# A minibinder on the strands and loops of Bcenmc03_0835

The binder covers a patch of β-strands and adjoining loops on Bcenmc03_0835, a UPF0301 protein from Burkholderia orbicola. The surface mixes hydrophobic side chains with charged groups and accessible backbone.

Target sequence: MSKPSDRINLTNQFLIAMPNMADPTFSGTVVYLCDHSERGALGLVINRPTDIDLESLFNRIDLKLDIEPLLHIPVYFGGPVQTERGFVLHEPVEGASYNSSMSVDGGLEMTTSKDVLEAVATGTGPKRFLLTLGHAGWGAGQLEEEIARNGWLTVAADPRIVFDTPAEERFEAALGLLGVSSSMLSGEAGHA

Starting binder, 63 residues: RRYARFVERLREAEGDEDAYEEALEEALEQLRRDGVSDSLVNFVAKLAKEDREVVYDILERLR

Modelled complex:
Amino acid sequence: MSKPSDRINLTNQFLIAMPNMADPTFSGTVVYLCDHSERGALGLVINRPTDIDLESLFNRIDLKLDIEPLLHIPVYFGGPVQTERGFVLHEPVEGASYNSSMSVDGGLEMTTSKDVLEAVATGTGPKRFLLTLGHAGWGAGQLEEEIARNGWLTVAADPRIVFDTPAEERFEAALGLLGVSSSMLSGEAGHA
Amino acid sequence: RRYARFVERLREAEGDEDAYEEALEEALEQLRRDGVSDSLVNFVAKLAKEDREVVYDILERLR
């Protein structure tokens, strides 16, 4: 029988980049993990807004967005893979089914088909969502090795941090789920 | 590359939807046997109807 303790599954967790994260793509990031198995992982960076807003993106894909509170919501950099493609992290909508959608164990959905954006434009889509361009991917064993090298802290995700917390506060909020602050990490690392 | 033969077969079957669907079902079944989550397997199946290049990128990453 397989040994559960030998298999880490971090689906629906945050990865919080440690100060020693050498890769500048991920330094200072919080990643929401949509899927994790022995074969790899898929996630979305949730705290790097771009200078593209929702109105501009919708215009590029020939959708008209007239819902005033949504016009200036930023589009995020979700990671370096497929940066021309939108990935929408959202709460499930009762009774809705989107074409290229993935249910994440623990409660959220990730949809990469245009239909979720069409639904947002007509007011019938998810009420709470985060749209990225691109995503982050890991091959077999890669995420586990990065964690073993102390590149990431991990914690069960809280949707309030994804949807209700300003982007610039998400890093500190995610650390707060572990009972620490960024100053505790910086003070420990920098005072030799 | 664990899934490279499946990607090759899928690419060769493009243009013949019955052959593609058979090759896809075989790839999805192998993913399930290898412990890939049902959520990701179902996502790949849905993507194959919309953007097959993303399917191939995912399969090649999951080595």

All structures and outcomes here are computed predictions, and none comes from an experiment.

At the start, the binder's third helix lays Leu40 against target Asp35 and Met102, and Phe43 against target Ser100, Ser101, Met102, Met110 and Thr112. Its fourth helix runs past target Gln82 and Arg85, bringing binder Arg61 to target His135, Gly137 and Trp138. Each mutant is compared with the current lead, the best design so far.

## The C-terminal end and the third helix

The first mutant, E53D with R63Q, is predicted to be very helpful. Binder Arg63 only grazes target Arg39 and Ala140, whereas Gln63 forms backbone hydrogen bonds with that arginine, perhaps because a repelling charge is gone. Binder Asp53 brushes target Gln82, where glutamate had no lasting contact. Both swaps enter the current lead.

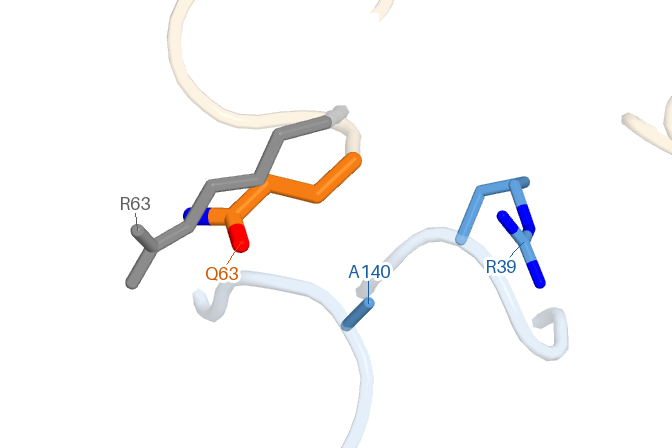
R63Q beside target Arg39 and Ala140, with the old side chain gray, the new one orange and target residues blue. Here and below, any dashes link polar atoms that lie close in one sampled model; the description keeps to bonds found in a majority of the models.

F43L with L62Y is predicted to be very harmful. The binder can no longer be placed reliably. Leucine may cover too little of the patch around target Met102 and Met110, although the swap at binder Leu62, previously against target Arg39 and Gly40, complicates that reading.

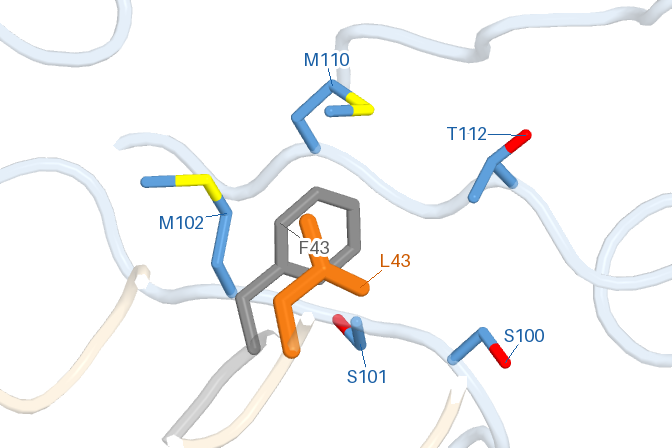
F43L with target Ser100, Ser101, Met102, Met110 and Thr112.

For L40Q, K46A and Q63R, the predicted effect is strongly harmful. No dependable binding mode remains. The swaps put an amide where leucine met target Met102, remove the lysine that bonded to the backbone of target Ser101, and return a positive side chain to the tail. Any could contribute.

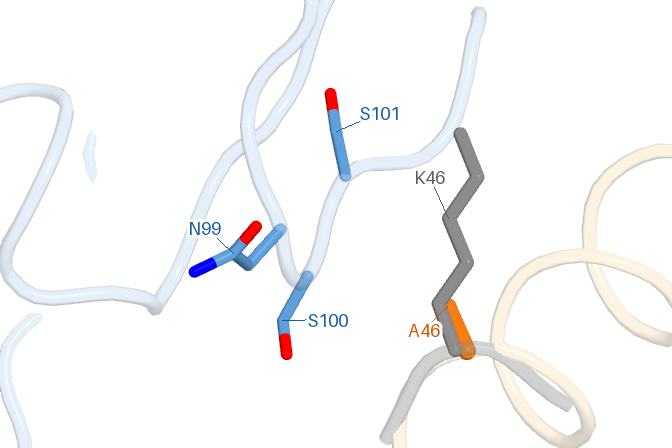
K46A with target Asn99, Ser100 and Ser101.

## Around target Arg39 and Gln82

D34W with I58L is predicted to be harmful. Tryptophan rests on target Arg39 as aspartate did, but lacks the complementary charge, a plausible cost. Binder residue 58 still only skims target Leu42, now also His135, while binder Leu62 loses its packing against target Gly40.

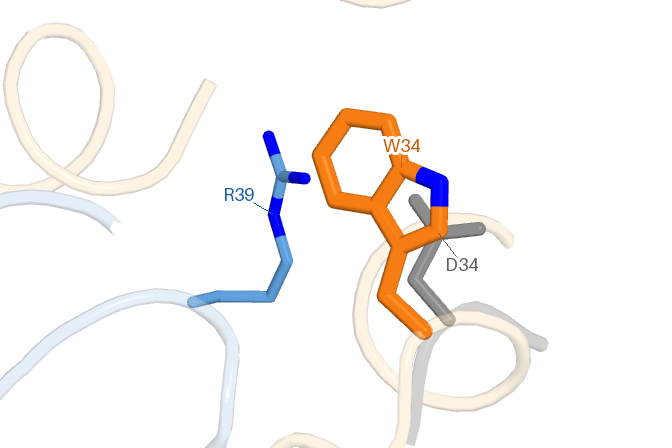
D34W beside target Arg39.

Combining D34K, D53Q and D57Y is predicted to be very harmful. The binder's position becomes uncertain. It gives up three acids, including the hydrogen-bond partner of target Gln82, and its new Lys34 might repel target Arg39.

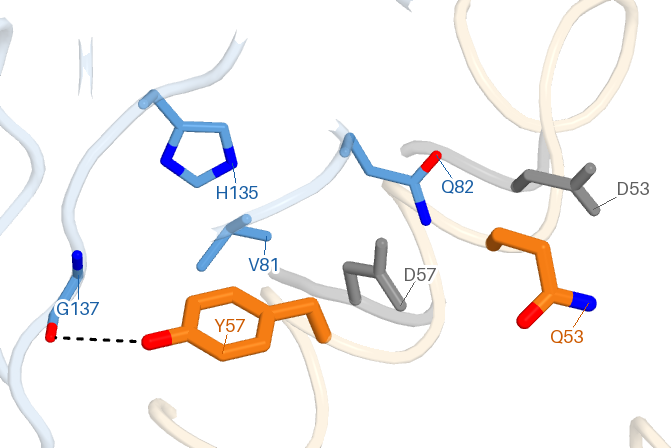
D57Y and D53Q with target Val81, Gln82, His135 and Gly137.

## Along both contact helices

The mutant carrying F43M, K46S and D57L is predicted to be severely harmful. It has no convincing fit to the target. Losing the aromatic ring along with the side chains that hydrogen-bonded to target Ser101 and Gln82 may loosen both helices at once.

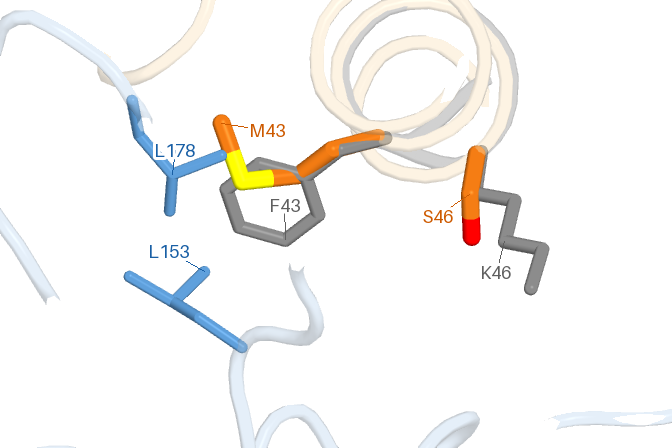
F43M and K46S near target Leu153 and Leu178, with the old binder overlaid on the new pose.

Y3Q, V36D and R61M together are predicted to be very harmful. The new contacts are too uncertain to read. Previously, binder Val36 leaned on target Arg39, which binder Tyr3 grazed, and binder Arg61 hydrogen-bonded to target His135. A methionine side chain is a poor substitute for that donor.

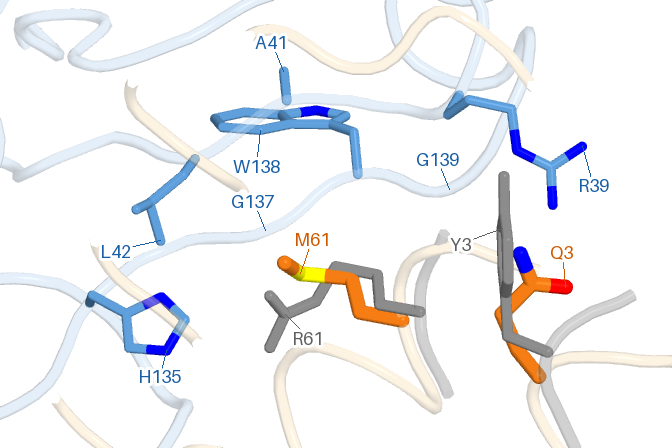
R61M and Y3Q with target Arg39, His135, Gly137 and Trp138.

Pairing L40E with L62F is predicted to be strongly harmful. The binder finds no settled placement. In the old arrangement its Glu40 would sit beside target Asp35 and Met102, suggesting both charge repulsion and lost hydrophobic contact. The phenylalanine's share is unknown.

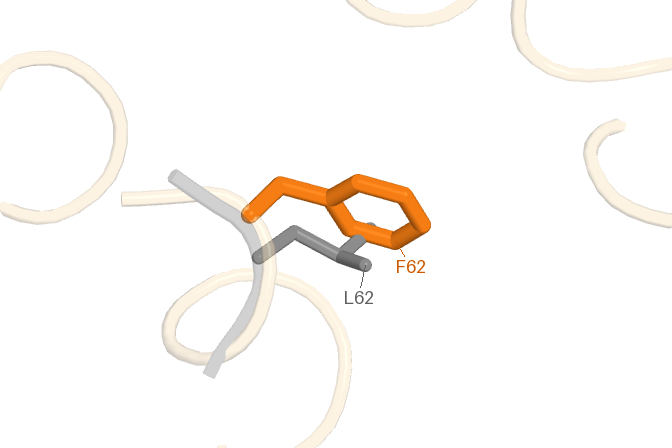
L62F, with the old binder overlaid on the new pose and no target residue close enough to draw.

E12A, D51E and R61Y are predicted to be very helpful. Binder Tyr61 keeps arginine's contacts with target Val81, Gly137 and Trp138 and its hydrogen bond to His135. It adds packing against that histidine and a backbone bond to target Gly139, so a ring with a polar tip seems well suited here. Binder Glu51 stays on target Arg85 and Ser100 but loses the salt bridge, and Ala12 makes no lasting contact. All three swaps carry forward.

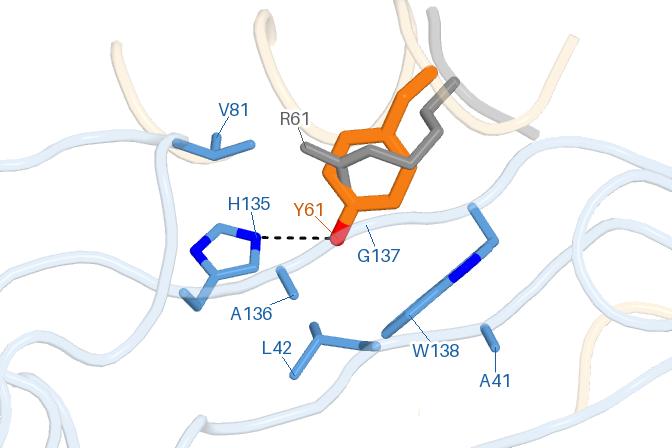
R61Y among target Val81, His135, Gly137 and Trp138.

With D18E, L40M and D57A, the predicted effect is slightly helpful. Binder Met40 touches target Leu42 and Met102 as well as Asp35, the only steady partner of leucine in the preceding lead. Its longer, flexible chain probably fills the space better. Binder Ala57 still rests on target Gln82, without the hydrogen bond or the Val81 contact, and binder Glu18 has no stable partner. This becomes the current lead.

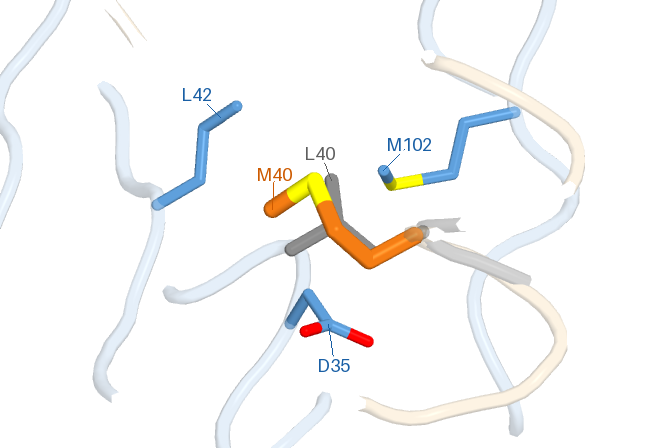
L40M with target Asp35, Leu42 and Met102.

## The connecting loops and their neighbors

R2W, E51W and A57S are predicted to be very harmful. Binder residue 2 leaves target Arg39. Binder Trp51 adds contact with target Ser113 but offers Arg85 no opposite charge, and binder Ser57 hydrogen-bonds to target Gln82. Meanwhile binder Tyr61 loses target Trp138 and Gly139, so the local gains may come at the expense of the fourth helix's seating.

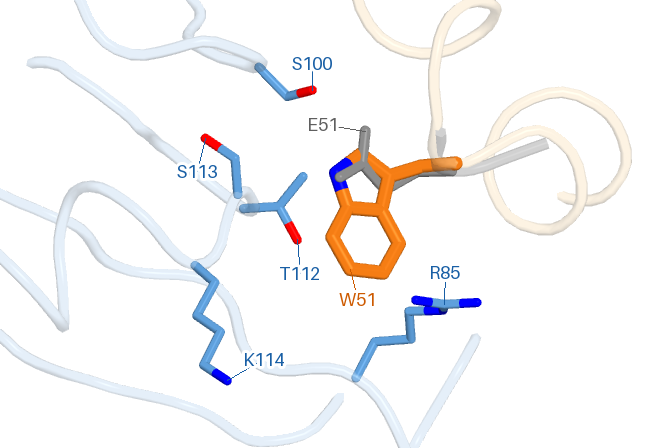
E51W with target Arg85, Ser100 and Ser113.

For G35S, M40Q and L62M, a strongly harmful effect is predicted. No trustworthy complex emerges. Glutamine may be too polar for target Leu42 and Met102, though replacing the binder's loop glycine, or its leucine against target Gly40, could also matter.

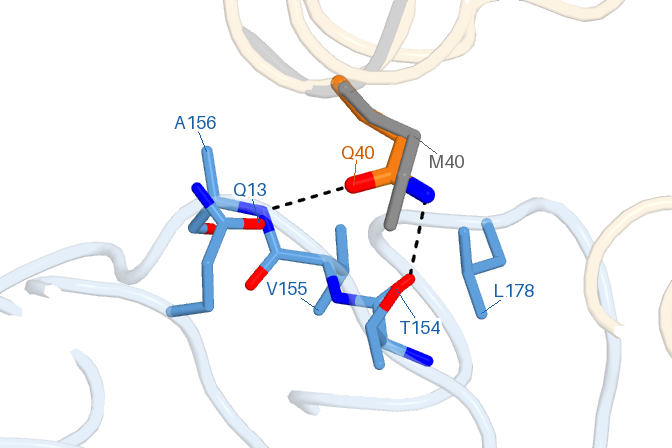
M40Q near target Gln13, Thr154, Val155 and Leu178, with the old binder overlaid on the new pose.

The S39N, D53E and Y61Q mutant is predicted to be harmful. Binder Asn39 turns light contacts into hydrogen bonds with target Ser103 and Asp105. However, binder Glu53 lacks the salt bridge that Asp53 makes to target Arg85 in the current lead, although binder Glu51 picks one up. Binder Gln61 keeps target Gly137 and Trp138 but loses Val81, His135 and Gly139. The losses apparently dominate.

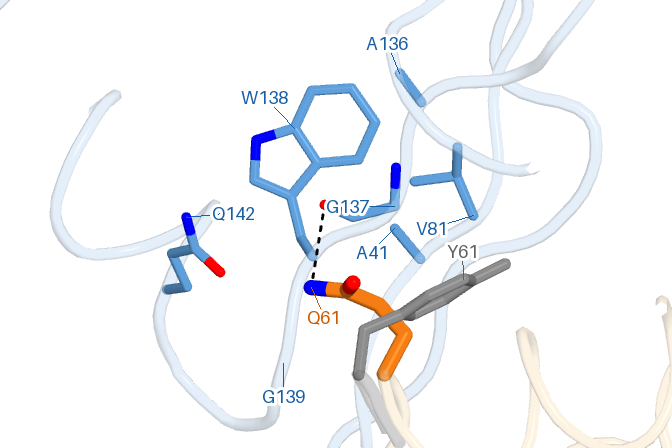
Y61Q with target Val81, Gly137, Trp138 and Gly139.

## The target Met102 patch

M40L, F43Y and K46S are predicted to be harmless, leaving things about level. Binder Tyr43 keeps all of phenylalanine's packing and adds a hydrogen bond to target Thr112. Binder Leu40 gives up target Leu42, and binder residue 46 trades target Ser101 for Ser100. The patch seems to accept either ring, and the current lead stays.

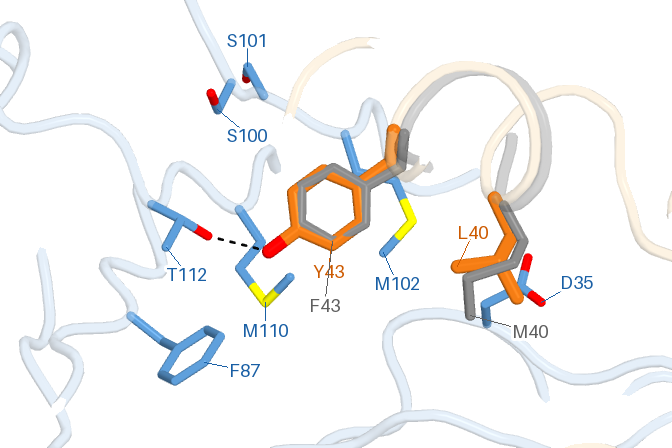
F43Y and M40L with target Asp35, Met102, Met110 and Thr112.

D34H with M40I is predicted to be very harmful. The binder's placement is unresolved. Isoleucine is hydrophobic, but branches close to the backbone and may fit where leucine and methionine do only with difficulty. Losing the acid beside target Arg39 is another candidate.

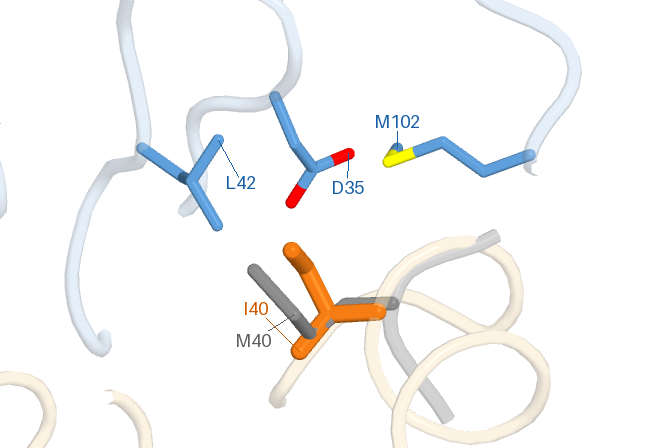
M40I with target Asp35, Leu42 and Met102.

## The fourth helix and the rim

Together, L47T, Y61T and L62Y are predicted to be harmless, with no real gain. Binder Thr61 retains only target Gly137 and Trp138. Binder Tyr62 may compensate: where leucine touched just target Gly40, it also meets Arg39 and Ala41 and hydrogen-bonds to Asp35 and, through backbone, Ala140. Binder Thr47 settles against target Ser100. These swaps are not kept.

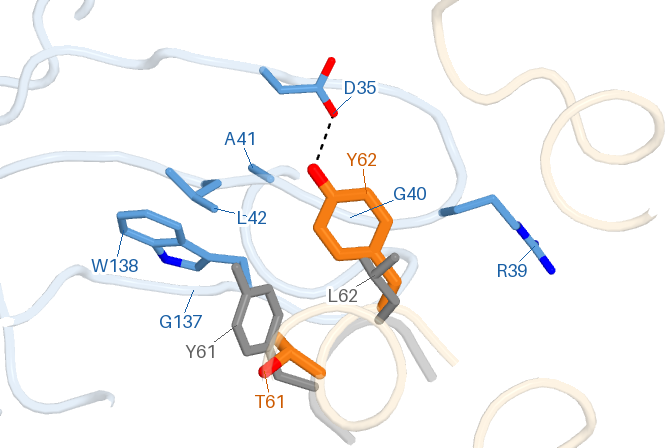
L62Y and Y61T with target Asp35, Arg39, Gly40, Gly137 and Trp138.

E50G, D53E and Y61Q are predicted to be severely harmful. Binder residue 53 again loses its salt bridge to target Arg85, and residue 61 loses target Val81 and His135. Binder residue 50 has no lasting contact either way, so contacts do not explain its role; glycine may destabilize the helix.

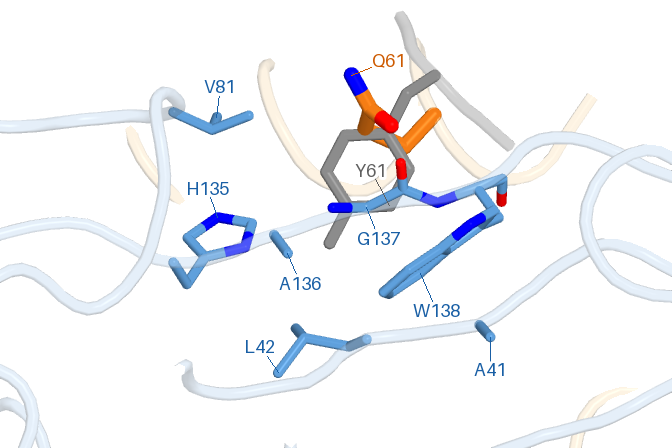
Y61Q with target Val81, His135, Gly137 and Trp138.

The predicted effect of M40Q, Y61R and L62I is very harmful. No reliable arrangement is found. Arginine served at binder position 61 in earlier leads, so suspicion falls more on the amide facing target Leu42 and Met102, or on isoleucine beside target Gly40.

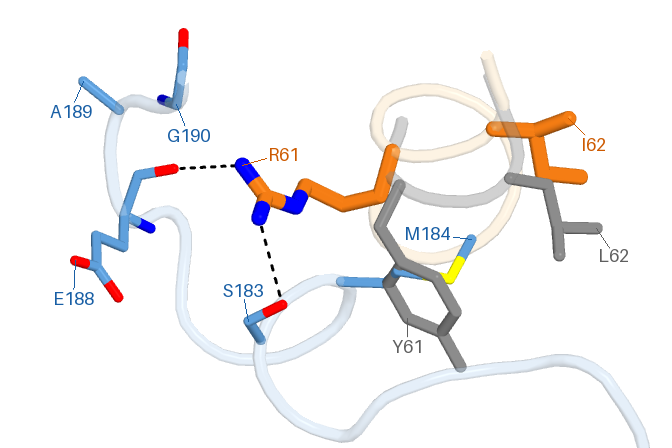
Y61R and L62I near target Ser183, Met184 and Glu188, with the old binder overlaid on the new pose.

G35Y, L47Y and D53Q are predicted to be strongly harmful. The complex is poorly defined. Large rings replace binder residues that only brushed the target near Glu38 and Ser100, and may crowd the rim or strain the loop. The charge paired with target Arg85 also disappears.

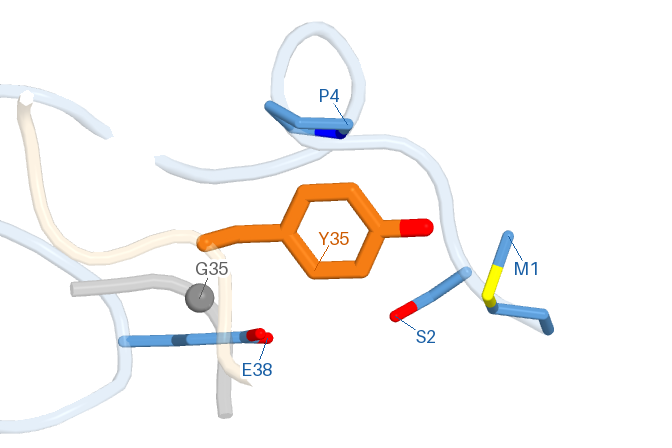
G35Y with target Met1, Ser2, Pro4 and Glu38.

## The whole interface

The best design is the lead formed by D18E, L40M and D57A, which also carries E12A, D51E, E53D, R61Y and R63Q. It is predicted to be far better than the start, with a confidently modelled interface.

Final sequence: RRYARFVERLRAAEGDEEAYEEALEEALEQLRRDGVSDSMVNFVAKLAKEERDVVYAILEYLQ

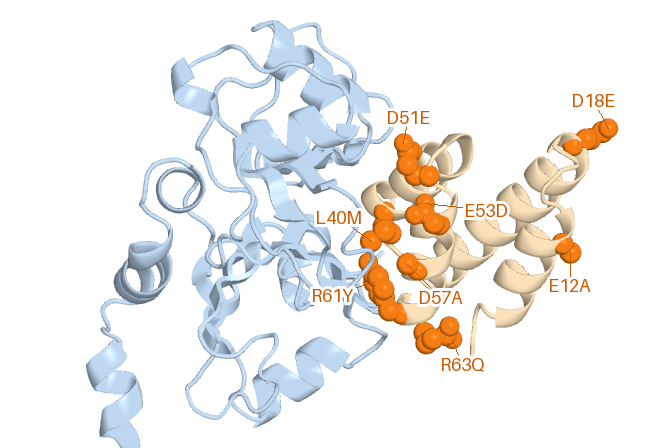
The final complex, with the target pale blue, the binder pale orange and side chains that differ from the start as orange spheres.

Because swaps always come in groups, each positional preference is an inference. On the binder's third helix, the predictions favor methionine or leucine at 40 and phenylalanine or tyrosine at 43, covering the target's Met102 patch. On the fourth, they favor Tyr61 against target His135, Gly137 and Trp138, though threonine is tolerated alongside binder Tyr62 and Thr47. Near the target's arginines, they favor binder Asp34 and Gln63 by Arg39, and binder Asp53 with an acid at 51 by Arg85.

The predictions argue against polar residues or isoleucine at binder position 40, nonaromatic residues at 43, the pairing of Glu53 with Gln61, and extra rim contacts that come at the cost of these central ones.